# Fitting a helical minibinder to a β-sheet surface

How does a helix grip a surface where oily patches lie among hydroxyl groups and charges of both signs? Covering a hydrophobic side chain releases water, but covering a polar one can cost it a partner. That is the problem posed by this site, built of strands and loops, on an organic solvent tolerance-like N-terminal domain-containing protein from Oxalobacteraceae.

The target, possibly one domain of the full protein: MRFLLAALALTLPMLASAERADRFQKTVISYDGDMHYDTVKGVSKFSDHVEASKGSLLISSDYLTAAQSPEGDYLYTVTSLKDNVAKFKQKQDSANDKWVNGEGKSIAYREKDDLLTIDDNAKVRIIENGNVTGEATGAKITYDAKTEQIVVKSASDTTGSGKKVRSMLILMPKPAPLKK

The starting 70-residue minibinder: SKRVERMRKAAAKPKGFKSVEDAQSYLAKKLDEIINEEEEDEEEIDEEELEELFDILMDAIADFWLELNQ

None of these binders has been made or tested; every structure and binding effect is computed.

The binder meets the target through helices 2 and 3. Substitutions are always in the binder, and each mutant is built on and compared with the baseline, the best design up to that point.

## 1. Leu57Phe

Is complex formation favoured or disfavoured by Leu57Phe?

Prediction: Strongly favoured. Leu57, on helix 3, only grazes the target's Thr79, whereas phenylalanine rests against its Ser106. The ring probably fills space that leucine leaves open. This mutant becomes the baseline.

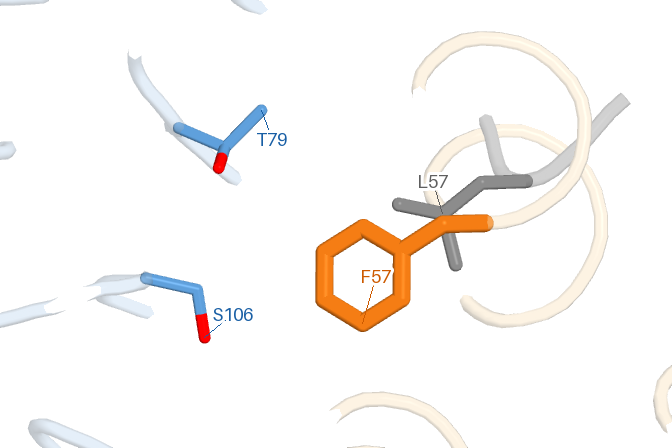
Leu57Phe near Thr79 and Ser106, with the old side chain gray, the new one orange and target residues blue. Here and below, any dashes link polar atoms that lie close in one sampled model; some don't hold up in repeat predictions, and the text doesn't count them.

## 2. Trp65Tyr

Does Trp65Tyr hurt binding?

Prediction: No, it is essentially neutral. Trp65, late in helix 3, lies across the target's Ala67, Gln68, Ser69, Tyr74 and Leu75. Tyrosine gives up Gln68 but hydrogen-bonds to the target's Asp73 backbone. Either aromatic ring seems able to cover this patch. The baseline keeps tryptophan.

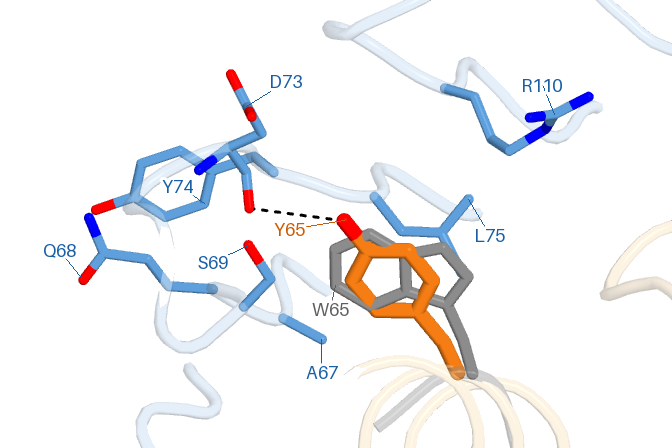
Trp65Tyr with the target's Ala67, Gln68, Ser69, Asp73, Tyr74 and Leu75.

## 3. Asp32Asn/Phe54Ile

A quick check on Asp32Asn/Phe54Ile: gain, loss or wash?

Prediction: A gain. On helix 2, Asp32 forms a salt bridge with the target's Lys105, while asparagine only brushes Lys105 and Asp120. Losing the charge may relieve repulsion from Asp120.

On helix 3, Phe54 covers the target's Thr79, Ser80 and Leu81. Isoleucine keeps Leu81 and meets Tyr63, which the binder's Met58 now also reaches. We cannot divide the credit, and both substitutions join the baseline.

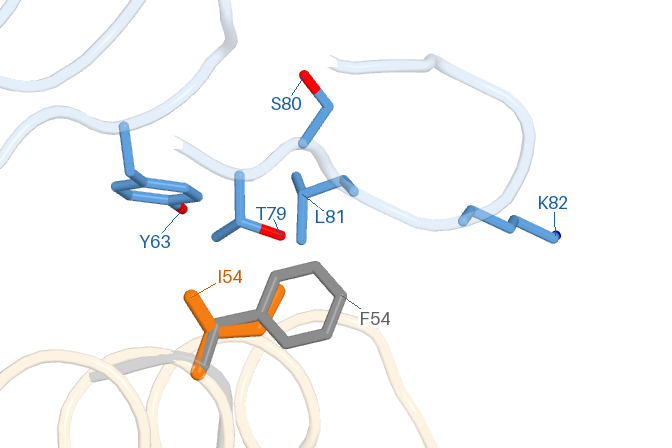
Phe54Ile among the target's Tyr63, Thr79, Ser80 and Leu81.

## 4. Glu47Arg

Does Glu47Arg retain, exceed or fall short of the baseline's binding?

Prediction: It falls short. Both side chains merely skim the target's Leu81 from helix 3, so the contacts do not explain the loss. Placing a positive charge near the target's Lys82 is one possible cause. Glu47 stays.

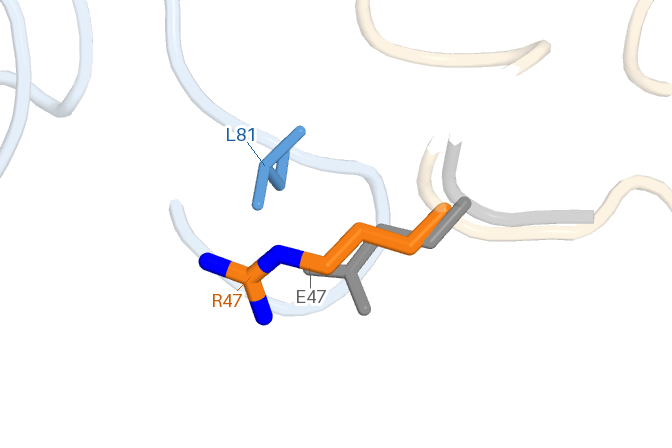
Glu47Arg beside the target's Leu81.

## 5. Gln24Trp/Phe57Trp

Does Gln24Trp/Phe57Trp favour or disfavour the complex?

Prediction: It strongly disfavours it. Gln24, on helix 2, hydrogen-bonds to the target's Ser106 and Thr117 backbone. Tryptophan loses those bonds and spreads over the target's Ser106 to Ala108 and Thr117 to Asp119. Trp57 adds Thr79 to its Ser106 contact.

Meanwhile, the binder's Val20 leaves the target's Arg110, and Met58 leaves Val78 and Thr79. Two bulky rings around Ser106 may crowd the interface, though either could be responsible. Neither is kept.

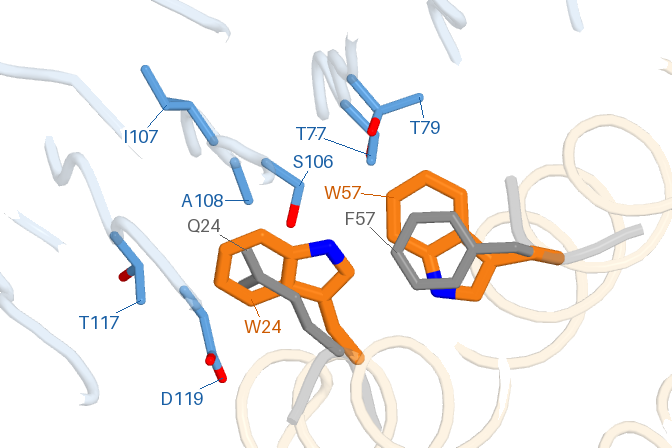
Gln24Trp/Phe57Trp with the target's Thr79, Ser106, Ala108, Thr117 and Asp119.

## 6. Met58Gln

Does binding suffer with Met58Gln?

Prediction: No, it stays about level. From the middle of helix 3, Met58 spans the target's Tyr63 to Thr65 and Thr77 to Thr79. Glutamine covers less but hydrogen-bonds to Thr65 and Thr79. On this threonine-rich surface, polar bonds apparently compensate for lost packing. Met58 remains.

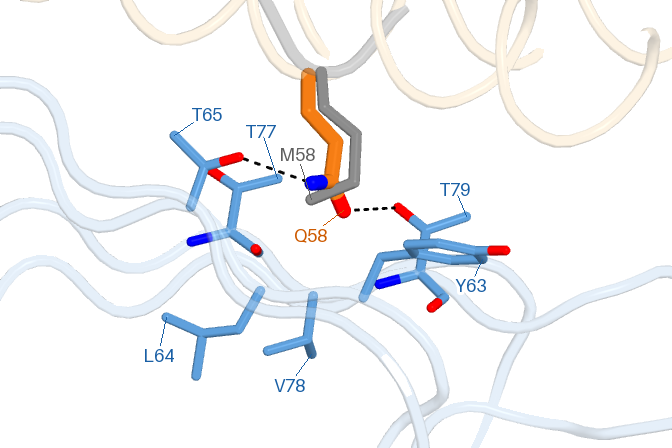
Met58Gln over the target's Tyr63, Thr65, Thr77 and Thr79.

## 7. Trp65Asn

What about Trp65Asn: gain, loss or wash?

Prediction: A large loss. Asparagine makes no lasting contact with the target, and the binder docks differently. A small amide presumably cannot cover the patch around the target's Tyr74 and Leu75 as tryptophan or tyrosine does. The baseline stands.

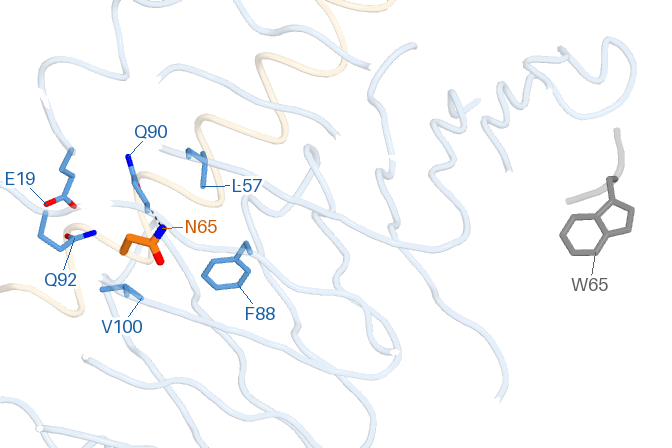
Trp65Asn, with the old binder overlaid on the new pose, near the target's Phe88, Gln90, Gln92 and Val100.

## 8. Glu21Met/Asp55Glu

Does Glu21Met/Asp55Glu match, exceed or fall short of the baseline?

Prediction: It falls far short. Glu21, on helix 2, forms a salt bridge with the target's Arg110. Methionine loses it, keeps touching the target's Thr117, and gains Leu115 and a backbone hydrogen bond to Lys140. On helix 3, Glu55 preserves Asp55's salt bridge to the target's Lys45. The lost Arg110 pairing is the likelier cause, but neither substitution is tried alone. Both are dropped.

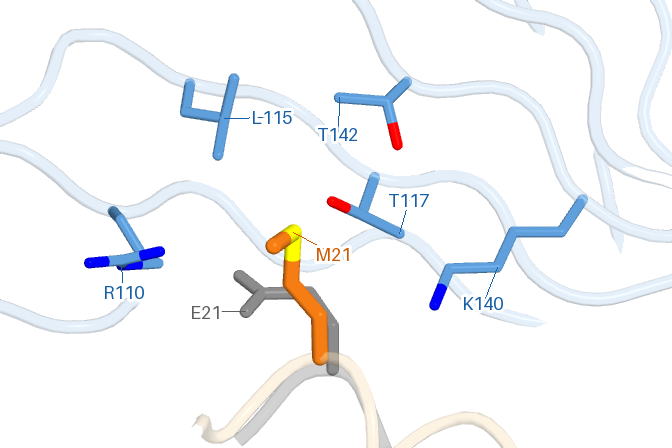
Glu21Met with the target's Arg110, Leu115, Thr117 and Lys140.

## 9. Leu50His/Ala62Leu

Is complex formation favoured by Leu50His/Ala62Leu?

Prediction: No, it is strongly disfavoured. Both positions lie on helix 3. His50 keeps leucine's contacts with the target's Leu81 and Lys82 and adds a hydrogen bond to the Lys82 backbone. Leu62 presses on the target's Val43 and Ala67, which alanine scarcely reaches.

The binder's Leu31 gains the target's Lys105, but Ile61 loses Thr77 and Leu66 loses Ala67. Leu62 may prop the helix off the sheet, although histidine could also be at fault. The baseline is unchanged.

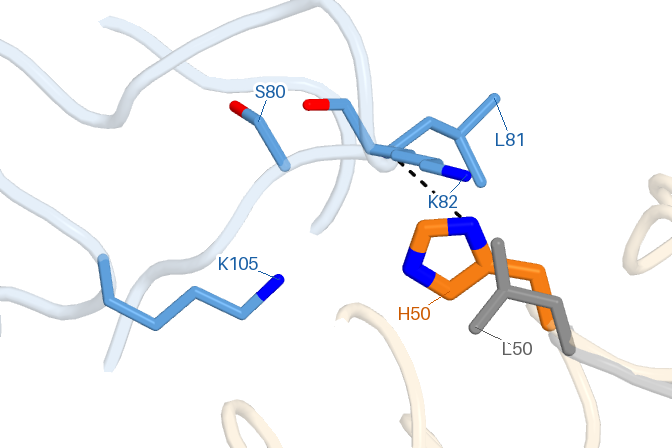
Leu50His beside the target's Leu81 and Lys82.

## 10. Trp65Val/Asn69Tyr

Does Trp65Val/Asn69Tyr hurt binding?

Prediction: Yes, severely. The binder takes up another position. Val65 now meets the target's Phe88, Gln90, Gln92 and Val100, while residue 69, at the end of helix 3, trades the target's Ser69 for Gln92 and Lys98. The shift recalls Trp65Asn and suggests that the original placement depends on a ring at 65, though Tyr69 may contribute. Neither substitution is carried forward.

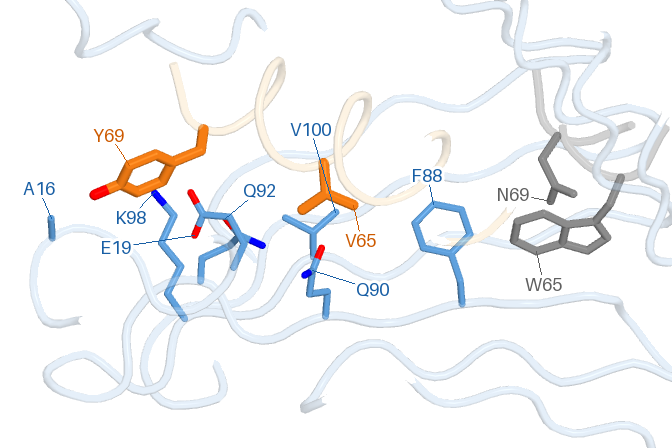
Trp65Val/Asn69Tyr, with the old binder overlaid on the new pose, near the target's Phe88, Gln90, Gln92, Lys98 and Val100.

## 11. Lys29Pro

Gain, loss or wash for Lys29Pro?

Prediction: A wash. Helix 2 loses a salt bridge to the target's Asp157, and proline sits against its Asp120. The binder's Leu31 and Asn32 settle onto the target's Lys105, and Ile35 onto Lys82. Proline usually strains a helix, but these new contacts may offset the cost. Lys29 stays.

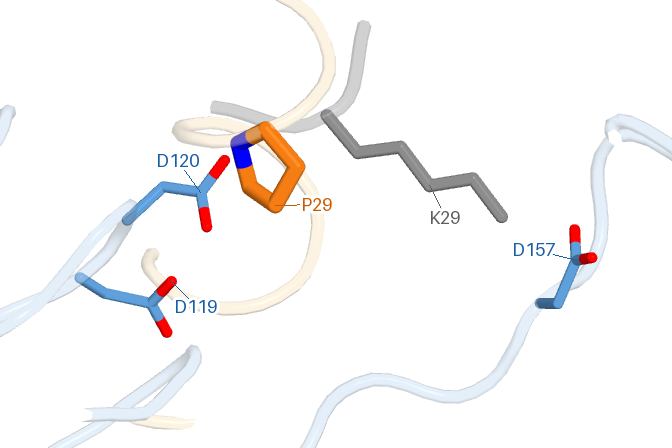
Lys29Pro with the target's Asp119, Asp120 and Asp157.

## 12. Ser25Leu/Phe57Tyr

Does Ser25Leu/Phe57Tyr retain the baseline's binding, exceed it or fall short?

Prediction: It falls far short. Ser25, on helix 2, hydrogen-bonds to the target's Asp119 and Lys140; leucine touches both but can bond to neither. Tyr57 adds a hydrogen bond to the target's Ser106 and contact with Thr79.

The binder's Gln24 switches its hydrogen bond from the target's Ser106 to Asp119, Lys29 pairs with Asp120, and Val20 leaves Leu75. Covering charges with leucine looks costly, but this pair alone cannot establish that. Both are rejected.

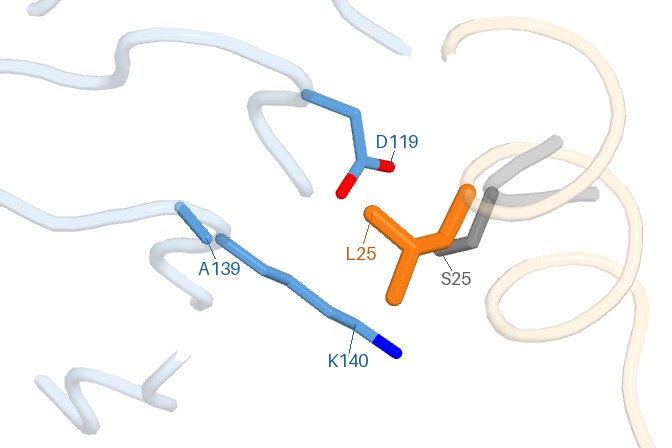
Ser25Leu against the target's Asp119 and Lys140.

## 13. Ser25Leu

Is the complex favoured or disfavoured by Ser25Leu alone?

Prediction: Strongly disfavoured. Serine's hydrogen bonds vanish again, and leucine lies against the target's Asp119 and Thr158. A hydrocarbon probably shields the aspartate from water while offering it no partner. This substitution suffices for a large loss, so the previous mutant leaves Tyr57's effect unresolved. Ser25 stays.

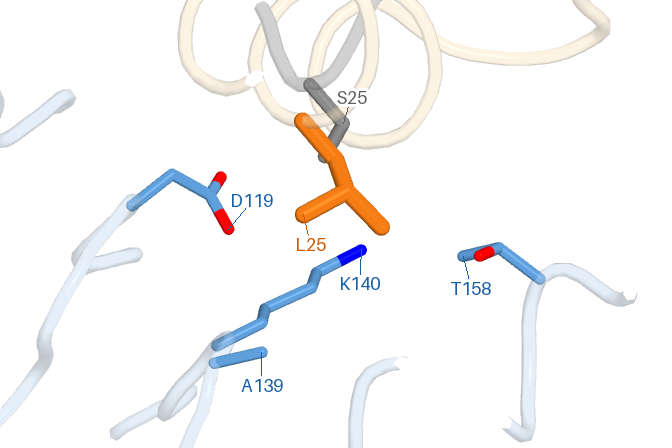
Ser25Leu with the target's Asp119, Lys140 and Thr158.

## 14. Ser25Met/Leu66Met

Does Ser25Met/Leu66Met harm binding?

Prediction: Yes, greatly. Met25 touches the target's Asp119, Lys140 and Ala155 without serine's hydrogen bonds. On helix 3, Met66 gives up leucine's contact with the target's Ala67 and only grazes Lys41 and Gln68. The binder's Val20 and Glu21 also lose their packing against Arg110. This fits a need for a small polar residue at 25, though Met66 may share the blame. Neither is kept.

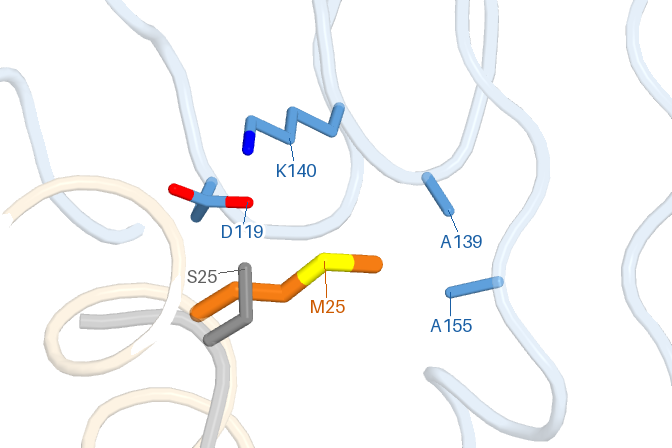
Ser25Met with the target's Asp119, Lys140 and Ala155.

## 15. Gln24Lys/Ala28Ile

A quick check on Gln24Lys/Ala28Ile: gain, loss or wash?

Prediction: A gain. Lys24 gives up glutamine's bond to the target's Thr117, but forms a salt bridge with Asp119, hydrogen-bonds to the Ser106 backbone and lies along Ala108. One turn along helix 2, Ala28 has no consistent partner, whereas isoleucine reaches the target's Lys105, Asp119 and Asp120. Charge pairing and better filling could each help. Both substitutions enter the baseline.

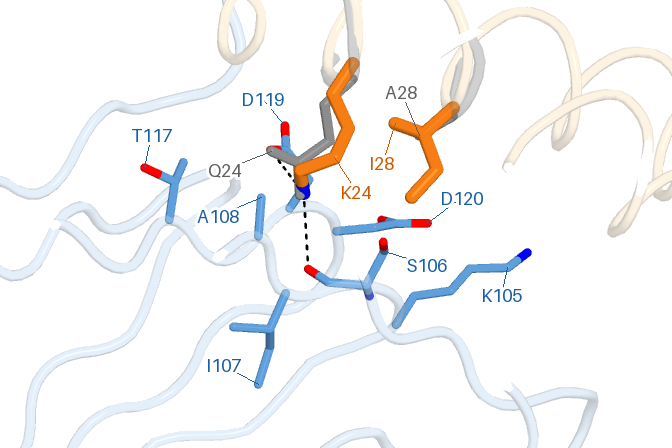
Gln24Lys/Ala28Ile with the target's Lys105, Ser106, Ala108, Asp119 and Asp120.

## 16. Lys24Arg/Ile61Val

Does Lys24Arg/Ile61Val retain, exceed or fall short of the baseline's binding?

Prediction: It falls short. Arginine preserves lysine's interactions and adds a hydrogen bond to the target's Ser106. On helix 3, Ile61 rests on the target's Thr77, which the shorter valine hardly reaches. The binder's Glu51 gains the target's Tyr63, but Val20 loses Leu75, and both Val20 and Glu21 lose packing against Arg110. Either a gap at 61 or extra bulk at 24 could be responsible. The baseline holds.

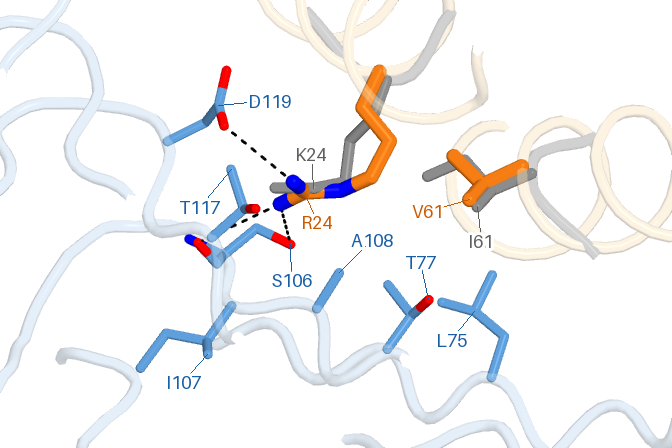
Lys24Arg/Ile61Val with the target's Leu75, Thr77, Ser106, Ala108 and Asp119.

## 17. Leu50Phe/Phe57Met

Is complex formation favoured or disfavoured by Leu50Phe/Phe57Met?

Prediction: Neither; it is essentially unaffected. Phe50 keeps leucine's contacts with the target's Leu81 and Lys82, while Met57 trades Ser106 for Thr79. The binder's Glu51 gains the target's Tyr63, Ile28 loses Lys105, and Ile54 loses Leu81. Both substitutions may be tolerated, or their effects may cancel. Neither is adopted.

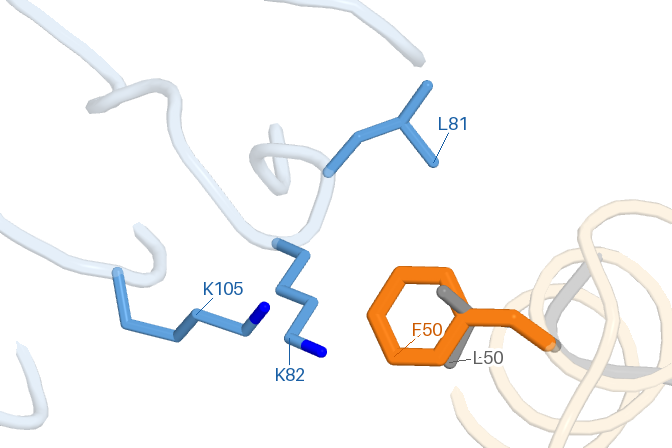
Leu50Phe beside the target's Leu81, Lys82 and Lys105.

## What does this target want?

The best design is mutant 15, carrying Gln24Lys, Ala28Ile, Asp32Asn, Phe54Ile and Leu57Phe. It is predicted to bind far better than the start, with a confidently modelled interface.

Its sequence: SKRVERMRKAAAKPKGFKSVEDAKSYLIKKLNEIINEEEEDEEEIDEEELEELIDIFMDAIADFWLELNQ

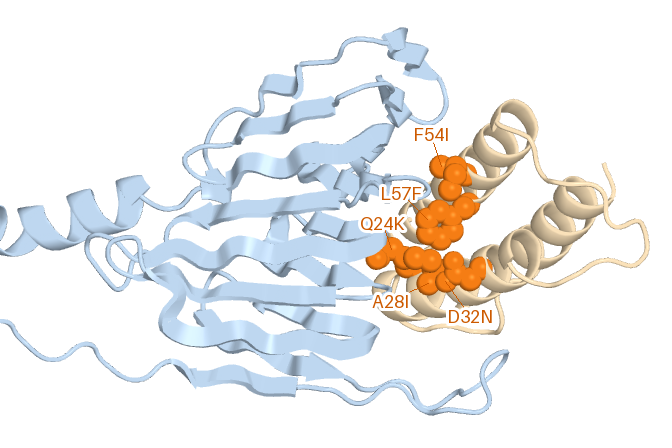
The final complex, with the target pale blue, the binder pale orange and side chains that differ from the start as orange spheres.

On helix 3, the predictions favour an aromatic residue at 65, tryptophan or tyrosine, over the target's Tyr74 and Leu75. They prefer phenylalanine to leucine at 57, beside the target's Ser106, though methionine holds level alongside Phe50. Methionine or glutamine at 58 suits the target's threonines. The best model also seats Leu50, Ile54 and Ile61 on the target's Leu81, Tyr63 and Thr77, respectively, and keeps Ala62 small.

On helix 2, the predictions favour serine at 25, bonded to the target's Asp119 and Lys140. Lys24 with Ile28 and Asn32 with helix 3's Ile54 are supported only as pairs. Acidic residues complete the modelled interface: the binder's Glu21 meets the target's Arg110, Asp22 meets Lys140, Glu47 meets Lys82, Asp55 and Asp59 meet Lys45, and Asp63 meets Lys41.

The predictions argue against small side chains at 65, larger hydrophobic ones at 25 and arginine at 47. More tentatively, they discourage paired tryptophans at 24 and 57, removing the charge at 21, shortening 61 and enlarging 62. They favour filling gaps while leaving the target's charged groups a polar partner.